Design review of a minibinder for a bacterial RNA methyltransferase

A tyrosine on one of the target's helices is the landmark of this site, offering a binder both a ring to lie against and a hydroxyl for hydrogen bonding. Its neighbours include several lysines, an arginine and an isoleucine. The target is a bacterial RNA methyltransferase, or possibly one domain of it, and the binder is a 93-residue miniprotein. All structures and changes in binding described here are computed predictions, and none is measured.

Target sequence: MISKGNLKYIRSLQIKKYRGQHQAFTVEGEKSVTELLHSDFEIEAVFATEKFLQKHTTLLKKGFAVEQVTEEELAKAGSLESNNAALAIAKMKPAQSFQWNEQELVLALDEVRDPGNLGTIIRIADWYGLTSIVLSETSADFYNQKVINATMGSFTRVTPHYVNLKDFLKARPTNFPIFGAALQGENVHRLALQPTGVLIMGNEAHGIRPEIMDLVTQPIKIPGRGGAESLNVGTATAILLDNFFRNI

Starting binder sequence: QLTFFEEVDQITDEFIEKLEEEGIDFSDDDVDDAAFNVAIEFLIEDDDNDGELSYDEKSEIIDKLARKQAKKNFGGNIDAKDILKDIVLDQYS

Backbone model:
């Protein structure tokens, strides 16, 4: 049984302020906790069903606290509607400085606020081998449990960098192109794209902020043929990244 | 800077004081449970809104949560609901 104190602690980690105070976050469910167990994250504790404990015996012998719990206890402690596997508490990694590489594509997010969209974008970034993602300070929190869950384990392979986006872009290497989605942008299908430069994806409602758009050197668009006014930002990210990587 | 546990303890202590002033019967477990659940559920909602909820929006959310806890732990007592609402709203507004 999860103690009252641990229950309050776990629940408090759903809140950004207290994640920051503790430098800790939660991971829930079979897939995400299994990926965490294979990662280099420091694990504080694991609360798991008997079935999960039996399945992962070797991974669970790494010197962190382990407690057998019921599915009902996991549902009470966490944010998932049902959880028949595990809930883990992990330590956040120290902030890492971003390193420019002129041979790589940088994915940068300007005010992506929906946790589901951010988690999906992190999974897409992982799919294309991007090991870093750059975010405006106003974007959703990487360690929000909804974001972590939506990555389906990709949070273990993609490092977040929260920056003042304007200052970040101004510090880019000489002649490093900045691509951004714009209604007046060039049809992405007519470009000979290589996976280099910066790709900016914008807010779900208002797109890329005007002060950030002013720094875009290569406005681009995904051509549409139907009546929809826009695509979900995660979907658009997948299409654009595919275009950057399709010729390698 | 207060921890979440310290914030809940302050709410709990004030809740007990006000319940005693109003002559409302309580158990320590019922008070602790109600204070914790109103605080945590409000803070999750506030965090989901990037801390941008107006005072009126906070008041409406906390009122709903306090009503739920009063039904669960205090037999639907309106005075208990109002006391809990006011304490939590004052803490986080």
């Amino acid at each position: 049984m999860i103690s009252k104190g641990n229950l309050k602690y776990i629940r408090s980690l759903q809140i950004k302020k207290y994640r920051g105070q503790h430098q800790a976050f939660t991971v829930e469910g079979e897939k995400s906790v299994t990926e965490l167990l294979h990662s280099d994250f420091e694990i504080e504790a694991v609360f798991a069903t008997e079935k999960f404990l039996q399945k992962h015996t070797t991974l669970l012998k790494k010197g962190f606290a382990v407690e057998q719990v019921t599915e009902e206890e996991l549902a009470k402690a966490g944010s998932l509607e049902s959880n028949n596997a595990a809930l883990a508490i992990a330590k956040m990694k120290p902030a890492q400085s971003f390193q420019w590489n002129e041979q790589e594509l940088v994915l940068a997010l300007d005010e992506v606020r929906d946790p589901g969209n951010l988690g999906t974008i992190i999974r897409i970034a992982d799919w294309y081998g991007l090991t870093s993602i750059v975010l405006s300070e106003t974007s959703a929190d990487f360690y929000n449990q909804k974001v972590i869950n939506a990555t389906m384990g990709s949070f273990t392979r993609v490092t977040p960098h929260y920056v003042n986006l304007k200052d970040f872009l101004k510090a880019r290497p000489t002649n490093f192109p900045i691509f951004g989605a714009a209604l007046q942008g060039e049809n992405v299908h007519r470009l000979a794209l290589q996976p280099t430069g910066v790709l900016i994806m914008g807010n779900e409602a208002h797109g890329i902020r005007p002060e950030i758009m002013d720094l875009v050197t290569q406005p681009i668009k995904i051509p549409g043929r139907g009546g929809a006014e826009s695509l979900n930002v995660g979907t658009a990210t997948a299409i654009l990244l595919d275009n950057f990587f399709r010729n390698i | 800077q207060l921890t979440f546990f310290e914030e809940v303890d302050q709410i709990t202590d004030e809740f007990i004081e006000k319940l005693e002033e109003e002559g409302i019967d309580f158990s320590d477990d019922d008070v602790d449970d109600a204070a914790f659940n109103v605080a945590i559920e409000f803070l999750i909602e506030d965090d989901d809104n990037d801390g941008e909820l107006s005072y009126d929006e906070k008041s409406e959310i906390i009122d709903k949560l306090a009503r739920k806890q009063a039904k669960k732990n205090f037999g639907g007592n309106i005075d208990a609901k109002d006391i809990l609402k006011d304490i939590v709203l004052d803490q986080y507004s």

The binder starts with two helices against the target. From the first, Phe4, Phe5 and Glu7 meet the target between Lys8 and the landmark Tyr18. The second lays Phe36, Ile40, Leu43 and Ile44 along the same stretch, while its Asp29, Asp32, Glu41 and Asp48 pair with the target's Lys4, Lys8, Arg11 and Lys146, respectively. Each round is compared with the parent sequence, meaning the best design so far.

The first round changes Glu7 to Arg in the binder's first helix, where the glutamate forms a salt bridge with the target's Lys17 and a hydrogen bond with Tyr18. The variant comes out far behind in the prediction. The model cannot place it on the target with confidence, probably because a positive charge now faces the lysine that the acid used to attract.

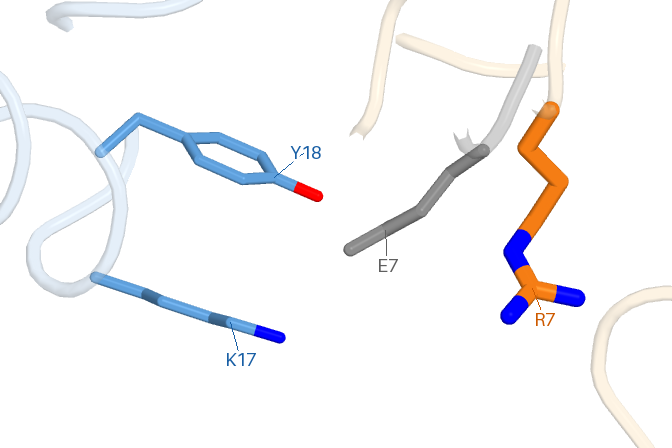
Glu7 to Arg near Lys17 and Tyr18, with the old side chain in gray, the new one in orange and target residues in blue. In every panel, a dashed line is a polar contact in that particular model; some don't hold up in repeat predictions, and the text doesn't count them.

Round two combines Asp47 to Tyr and Asp48 to Gln in the second helix. Asp47 rests against the target's Ile15 and hydrogen bonds to the backbone of Lys16, while Asp48 pairs with Lys146. The predicted effect is strongly negative, and no reliable binding arrangement emerges. Removing acids beside a basic surface is a plausible cause, as is the bulk of the tyrosine, but the two substitutions cannot be judged separately.

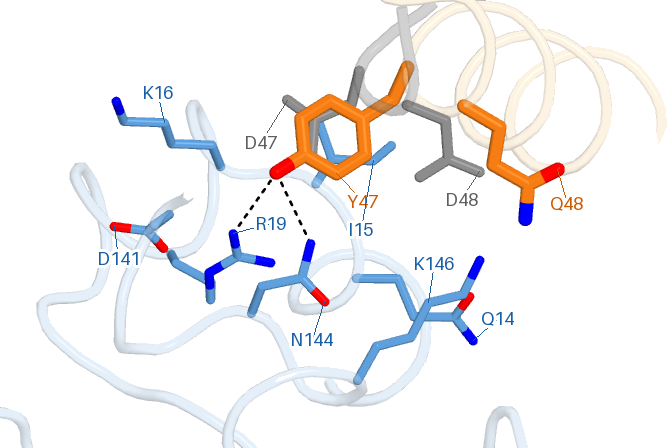
Asp47 to Tyr and Asp48 to Gln, with target residues including Ile15, Lys16 and Lys146.

Round three substitutes Leu43 to Pro, replacing a second-helix side chain that nestles against the target's Ile15 and Tyr18. This ranks far worse, and the position of the binder becomes uncertain. Proline lacks the backbone amide hydrogen a helix needs, so it likely distorts this helix as well as removing a hydrophobic contact.

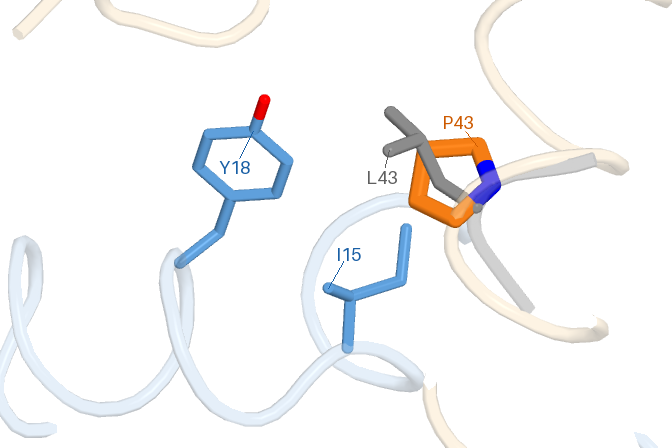
Leu43 to Pro beside the target's Ile15 and Tyr18, with the variant overlaid on the earlier design's pose.

Round four pairs Phe4 to Trp with Asp48 to Ser. The phenylalanine lies against the target's Ser12 and Tyr18, and the aspartate is the partner of Lys146. The variant underperforms in silico. Tryptophan keeps the old contacts, reaches Lys8 and hydrogen bonds to its backbone, whereas serine has no lasting hold on the target. The lost salt bridge may outweigh those additions, although the larger ring could carry its own cost.

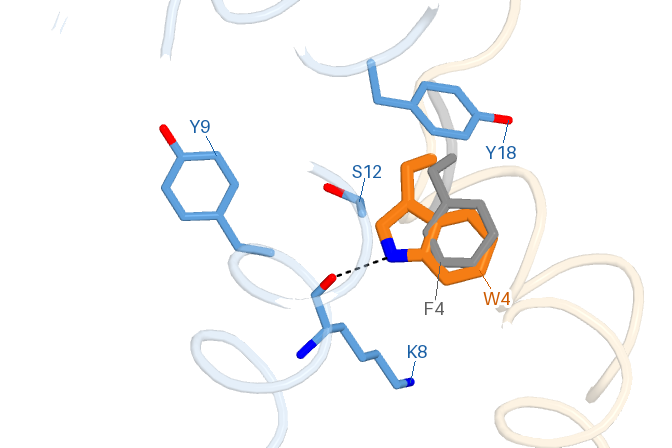
Phe4 to Trp among the target's Lys8, Tyr9, Ser12 and Tyr18.

In round five the substitution is Glu7 to Asp, shortening the acid that links the target's Lys17 and Tyr18. It is predicted to diminish binding. The hydrogen bond to Tyr18 survives but the salt bridge does not, which suggests that this position needs glutamate's reach as well as its charge.

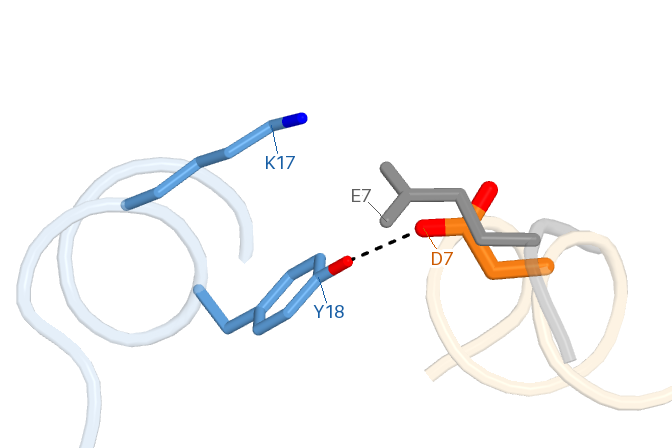
Glu7 to Asp beside the target's Lys17 and Tyr18.

Round six changes Asn37 to Gln, at a second-helix position that only grazes the target's Arg11. The variant comes out ahead in the prediction and becomes the parent sequence. Glutamine is just as loosely involved with Arg11, but the neighbouring Phe36 now also touches the target's Leu7. Glutamine generally suits helices better than asparagine, so the gain may come from a steadier helix.

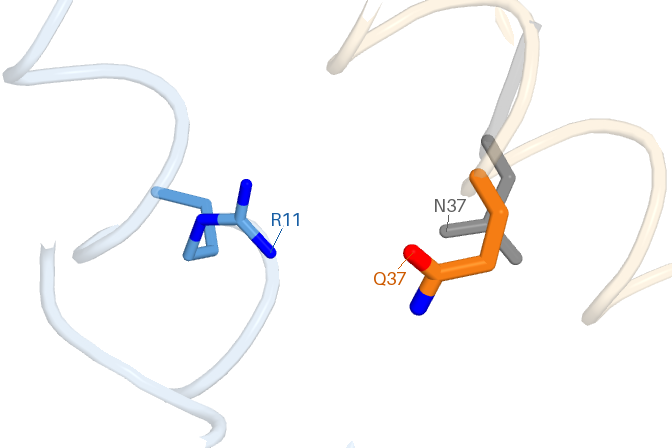
Asn37 to Gln near the target's Arg11.

Round seven makes the substitution Phe4 to Val, exchanging the ring that meets the target's Ser12 and Tyr18 for a small branched group. It ranks worse than the new parent sequence. Valine still touches both residues, though the binder's Phe36 loses Leu7. The smaller side chain presumably covers less surface, and it is also less at home in a helix.

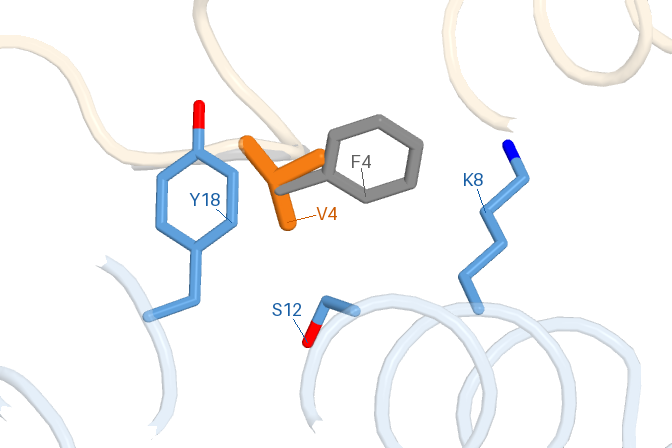
Phe4 to Val with the target's Lys8, Ser12 and Tyr18.

Round eight turns to the second helix with Phe36 to Asn. Here the ring spans the target's Leu7, Lys8 and Arg11. The substitution is predicted to diminish binding sharply. Asparagine retains only Lys8, and new hydrogen bonds from the binder's Gln37 to Arg11 and from its Leu2 backbone to Gln21 do not compensate. Lysine and arginine have long hydrocarbon stems, which together with the leucine probably form a hydrophobic patch that a small amide covers poorly.

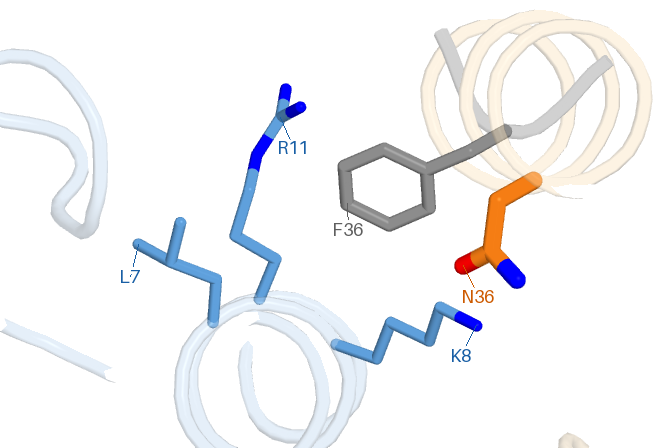
Phe36 to Asn facing the target's Leu7, Lys8 and Arg11.

Round nine brings together Thr12 to Ser in the binder's first helix and Gln91 to Phe in its fourth. Neither original residue has a persistent contact with the target. The pair outperforms the parent sequence in silico, and both substitutions are carried forward. The new residues do not engage the target either, but the binder's Leu2 backbone gains a hydrogen bond to Gln21, and its Leu43 regains a contact with Tyr18 seen at the start. Any benefit appears indirect, and neither substitution can be credited alone.

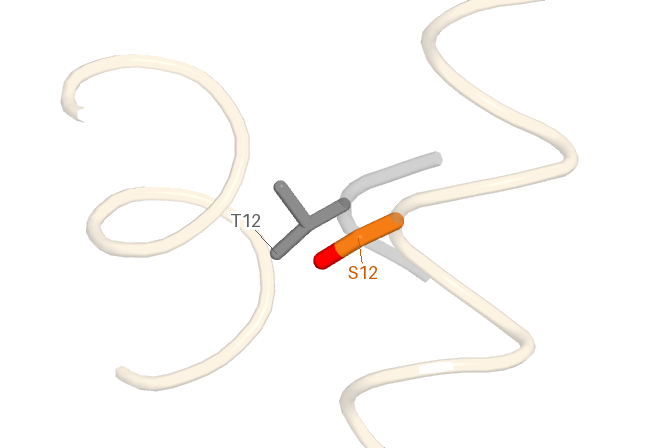
The binder's Thr12 to Ser, with no target residue near enough to be drawn.

In round ten, Asp32 to Gly accompanies Phe36 to Tyr, both in the second helix. The aspartate pairs with the target's Lys8, and the ring lies along Lys8 and Arg11. This variant falls far behind in the prediction. Glycine offers no stable contact and tyrosine keeps only Lys8, although the binder's Asp47 recovers its hydrogen bond to the Lys16 backbone. The missing salt bridge, a helix loosened by glycine and a poorly accommodated hydroxyl could each contribute.

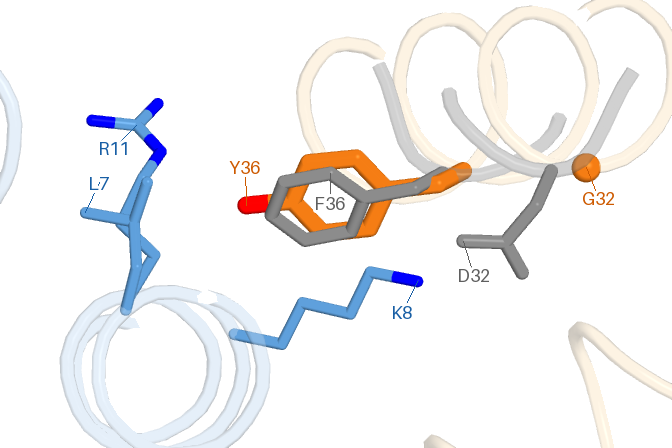
Phe36 to Tyr and Asp32 to Gly beside the target's Leu7, Lys8 and Arg11.

Round eleven changes Asp48 to Phe on its own, replacing the binder's partner for Lys146. The predicted effect is large and negative. The ring finds no lasting contact, and a salt bridge that the parent sequence makes between its Asp50 and the target's Arg113 disappears too. Glutamine, serine and phenylalanine at position 48 all occur in lower-ranked variants, consistent with a need for negative charge, though only this round isolates the position.

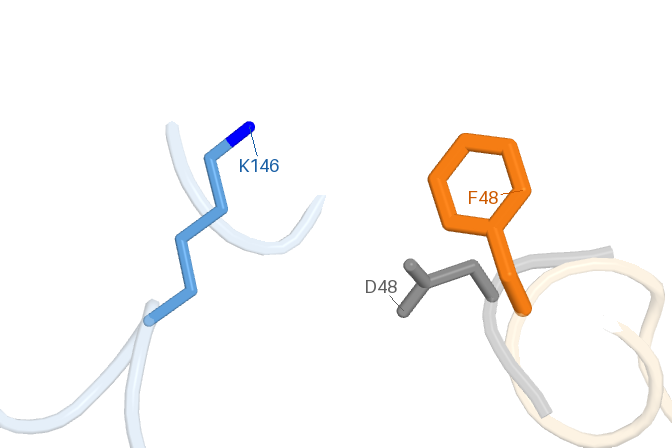
Asp48 to Phe near the target's Lys146.

Round twelve substitutes Phe5 to Ile in the first helix, where the ring touches the target's Lys8 and Tyr9. This is predicted to boost binding, and the variant takes over as the parent sequence. Isoleucine keeps Lys8 and gives up Tyr9, the binder's Phe4 now reaches Lys8 too, and its Asp50 loses the bridge to Arg113. A smaller neighbour may let Phe4 settle more closely, although the contacts alone do not clearly explain the gain.

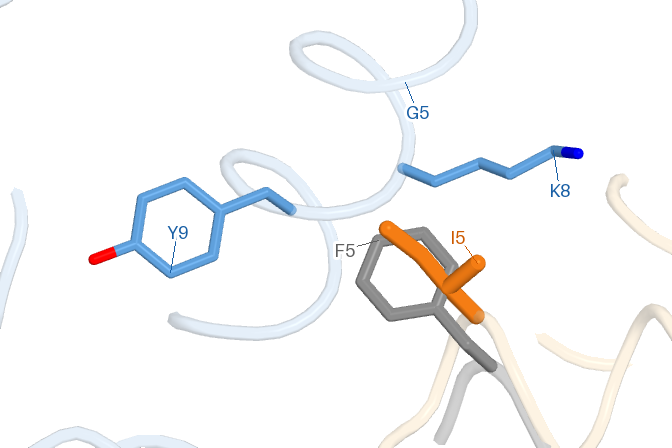
Phe5 to Ile beside the target's Gly5, Lys8 and Tyr9.

Round thirteen changes Leu2 to Tyr in the binder's opening loop, where the backbone hydrogen bonds to the target's Gln21. The two designs rank about level, so leucine stays. The hydrogen bond persists, as one might expect of a contact that does not involve the side chain.

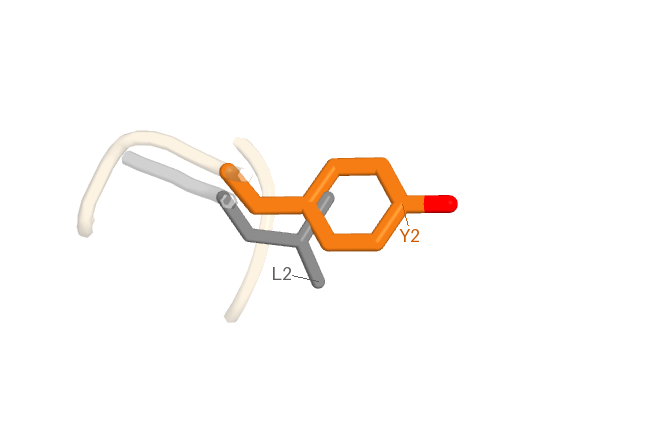
Leu2 to Tyr, with no target residue within drawing range.

Round fourteen introduces Phe4 to Glu, putting an acid in place of the ring that now meets the target's Lys8, Ser12 and Tyr18. It underperforms badly in silico. Glutamate only brushes Tyr18, and the interface rearranges. The binder's Ile5 moves from Lys8 to Tyr18, its Ile40 touches Ser12 and its Asp47 bonds to the Lys16 backbone, while Leu2 loses Gln21 and Glu7 loses Lys17. Together with the valine result, this suggests that position 4 needs a broad hydrophobic surface, even on so basic a target.

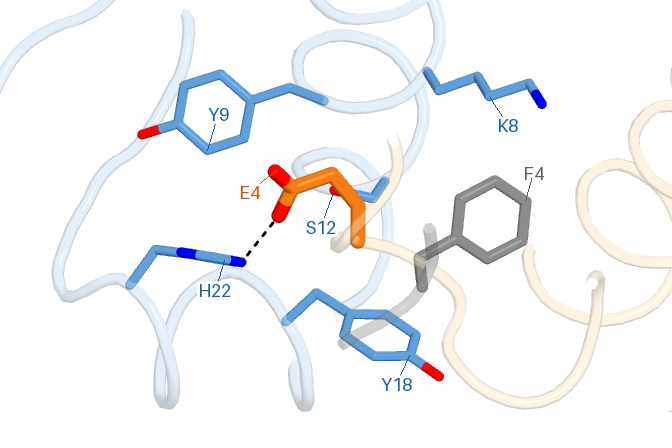
Phe4 to Glu among the target's Lys8, Tyr9, Ser12, Tyr18 and His22.

Round fifteen changes Glu7 to Pro. In this parent sequence the glutamate pairs with the target's Lys17, and both hydrogen bonds to Tyr18 and leans against it. The variant ranks much worse. Proline has no dependable target contact, and the binder's Leu2, Phe36 and Leu43 lose Gln21, Leu7 and Tyr18, respectively, although Asp47 regains the Lys16 backbone. The likely cause is the loss of the acid, compounded by a disturbed first helix.

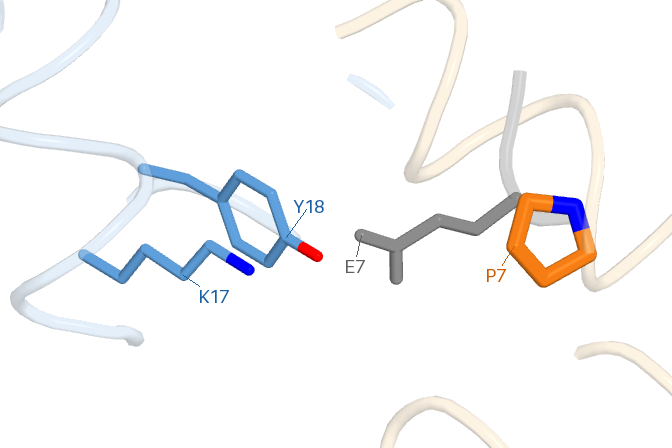
Glu7 to Pro beside the target's Lys17 and Tyr18.

The best design overall is the one from round twelve, carrying Phe5 to Ile, Thr12 to Ser, Asn37 to Gln and Gln91 to Phe. It comes out far ahead of the starting binder in the prediction, and its interface is modelled with confidence.

Final binder sequence: QLTFIEEVDQISDEFIEKLEEEGIDFSDDDVDDAAFQVAIEFLIEDDDNDGELSYDEKSEIIDKLARKQAKKNFGGNIDAKDILKDIVLDFYS

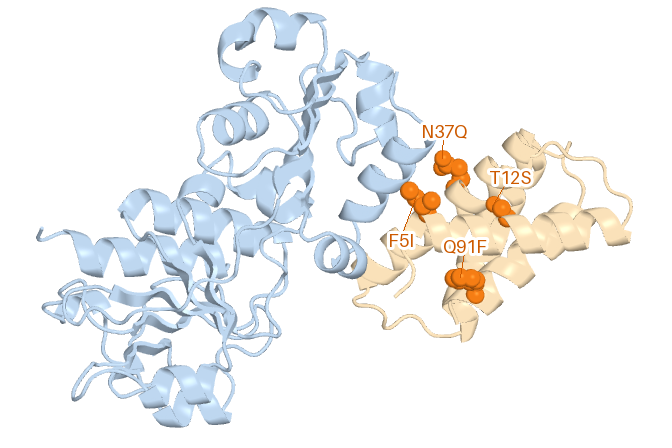
The whole final complex, with the target in pale blue, the binder in pale orange and side chains that differ from the start as orange spheres.

The predictions favor a binder with hydrophobic side chains along the target's Leu7 to Tyr18 stretch and acids placed to meet the surrounding positive charges. On the binder, that means phenylalanine at position 4 against Lys8, Ser12 and Tyr18, phenylalanine at 36 across Leu7, Lys8 and Arg11, and leucine at 43 against Ile15 and Tyr18. Glutamate at 7 is preferred for reaching both Lys17 and Tyr18, and aspartate at 48 for Lys146. The binder's Asp29, Asp32, Ile40, Glu41, Ile44 and Asp47 complete the modelled interface, though none is tested alone.

The predicted gains come from positions at the edge of this core or away from it, with isoleucine favored at 5, glutamine at 37, and serine at 12 together with phenylalanine at 91. The predictions argue against shortening or reversing the acid at 7, removing the acid at 48, putting small or polar side chains at 4 or 36, and placing proline in either contacting helix.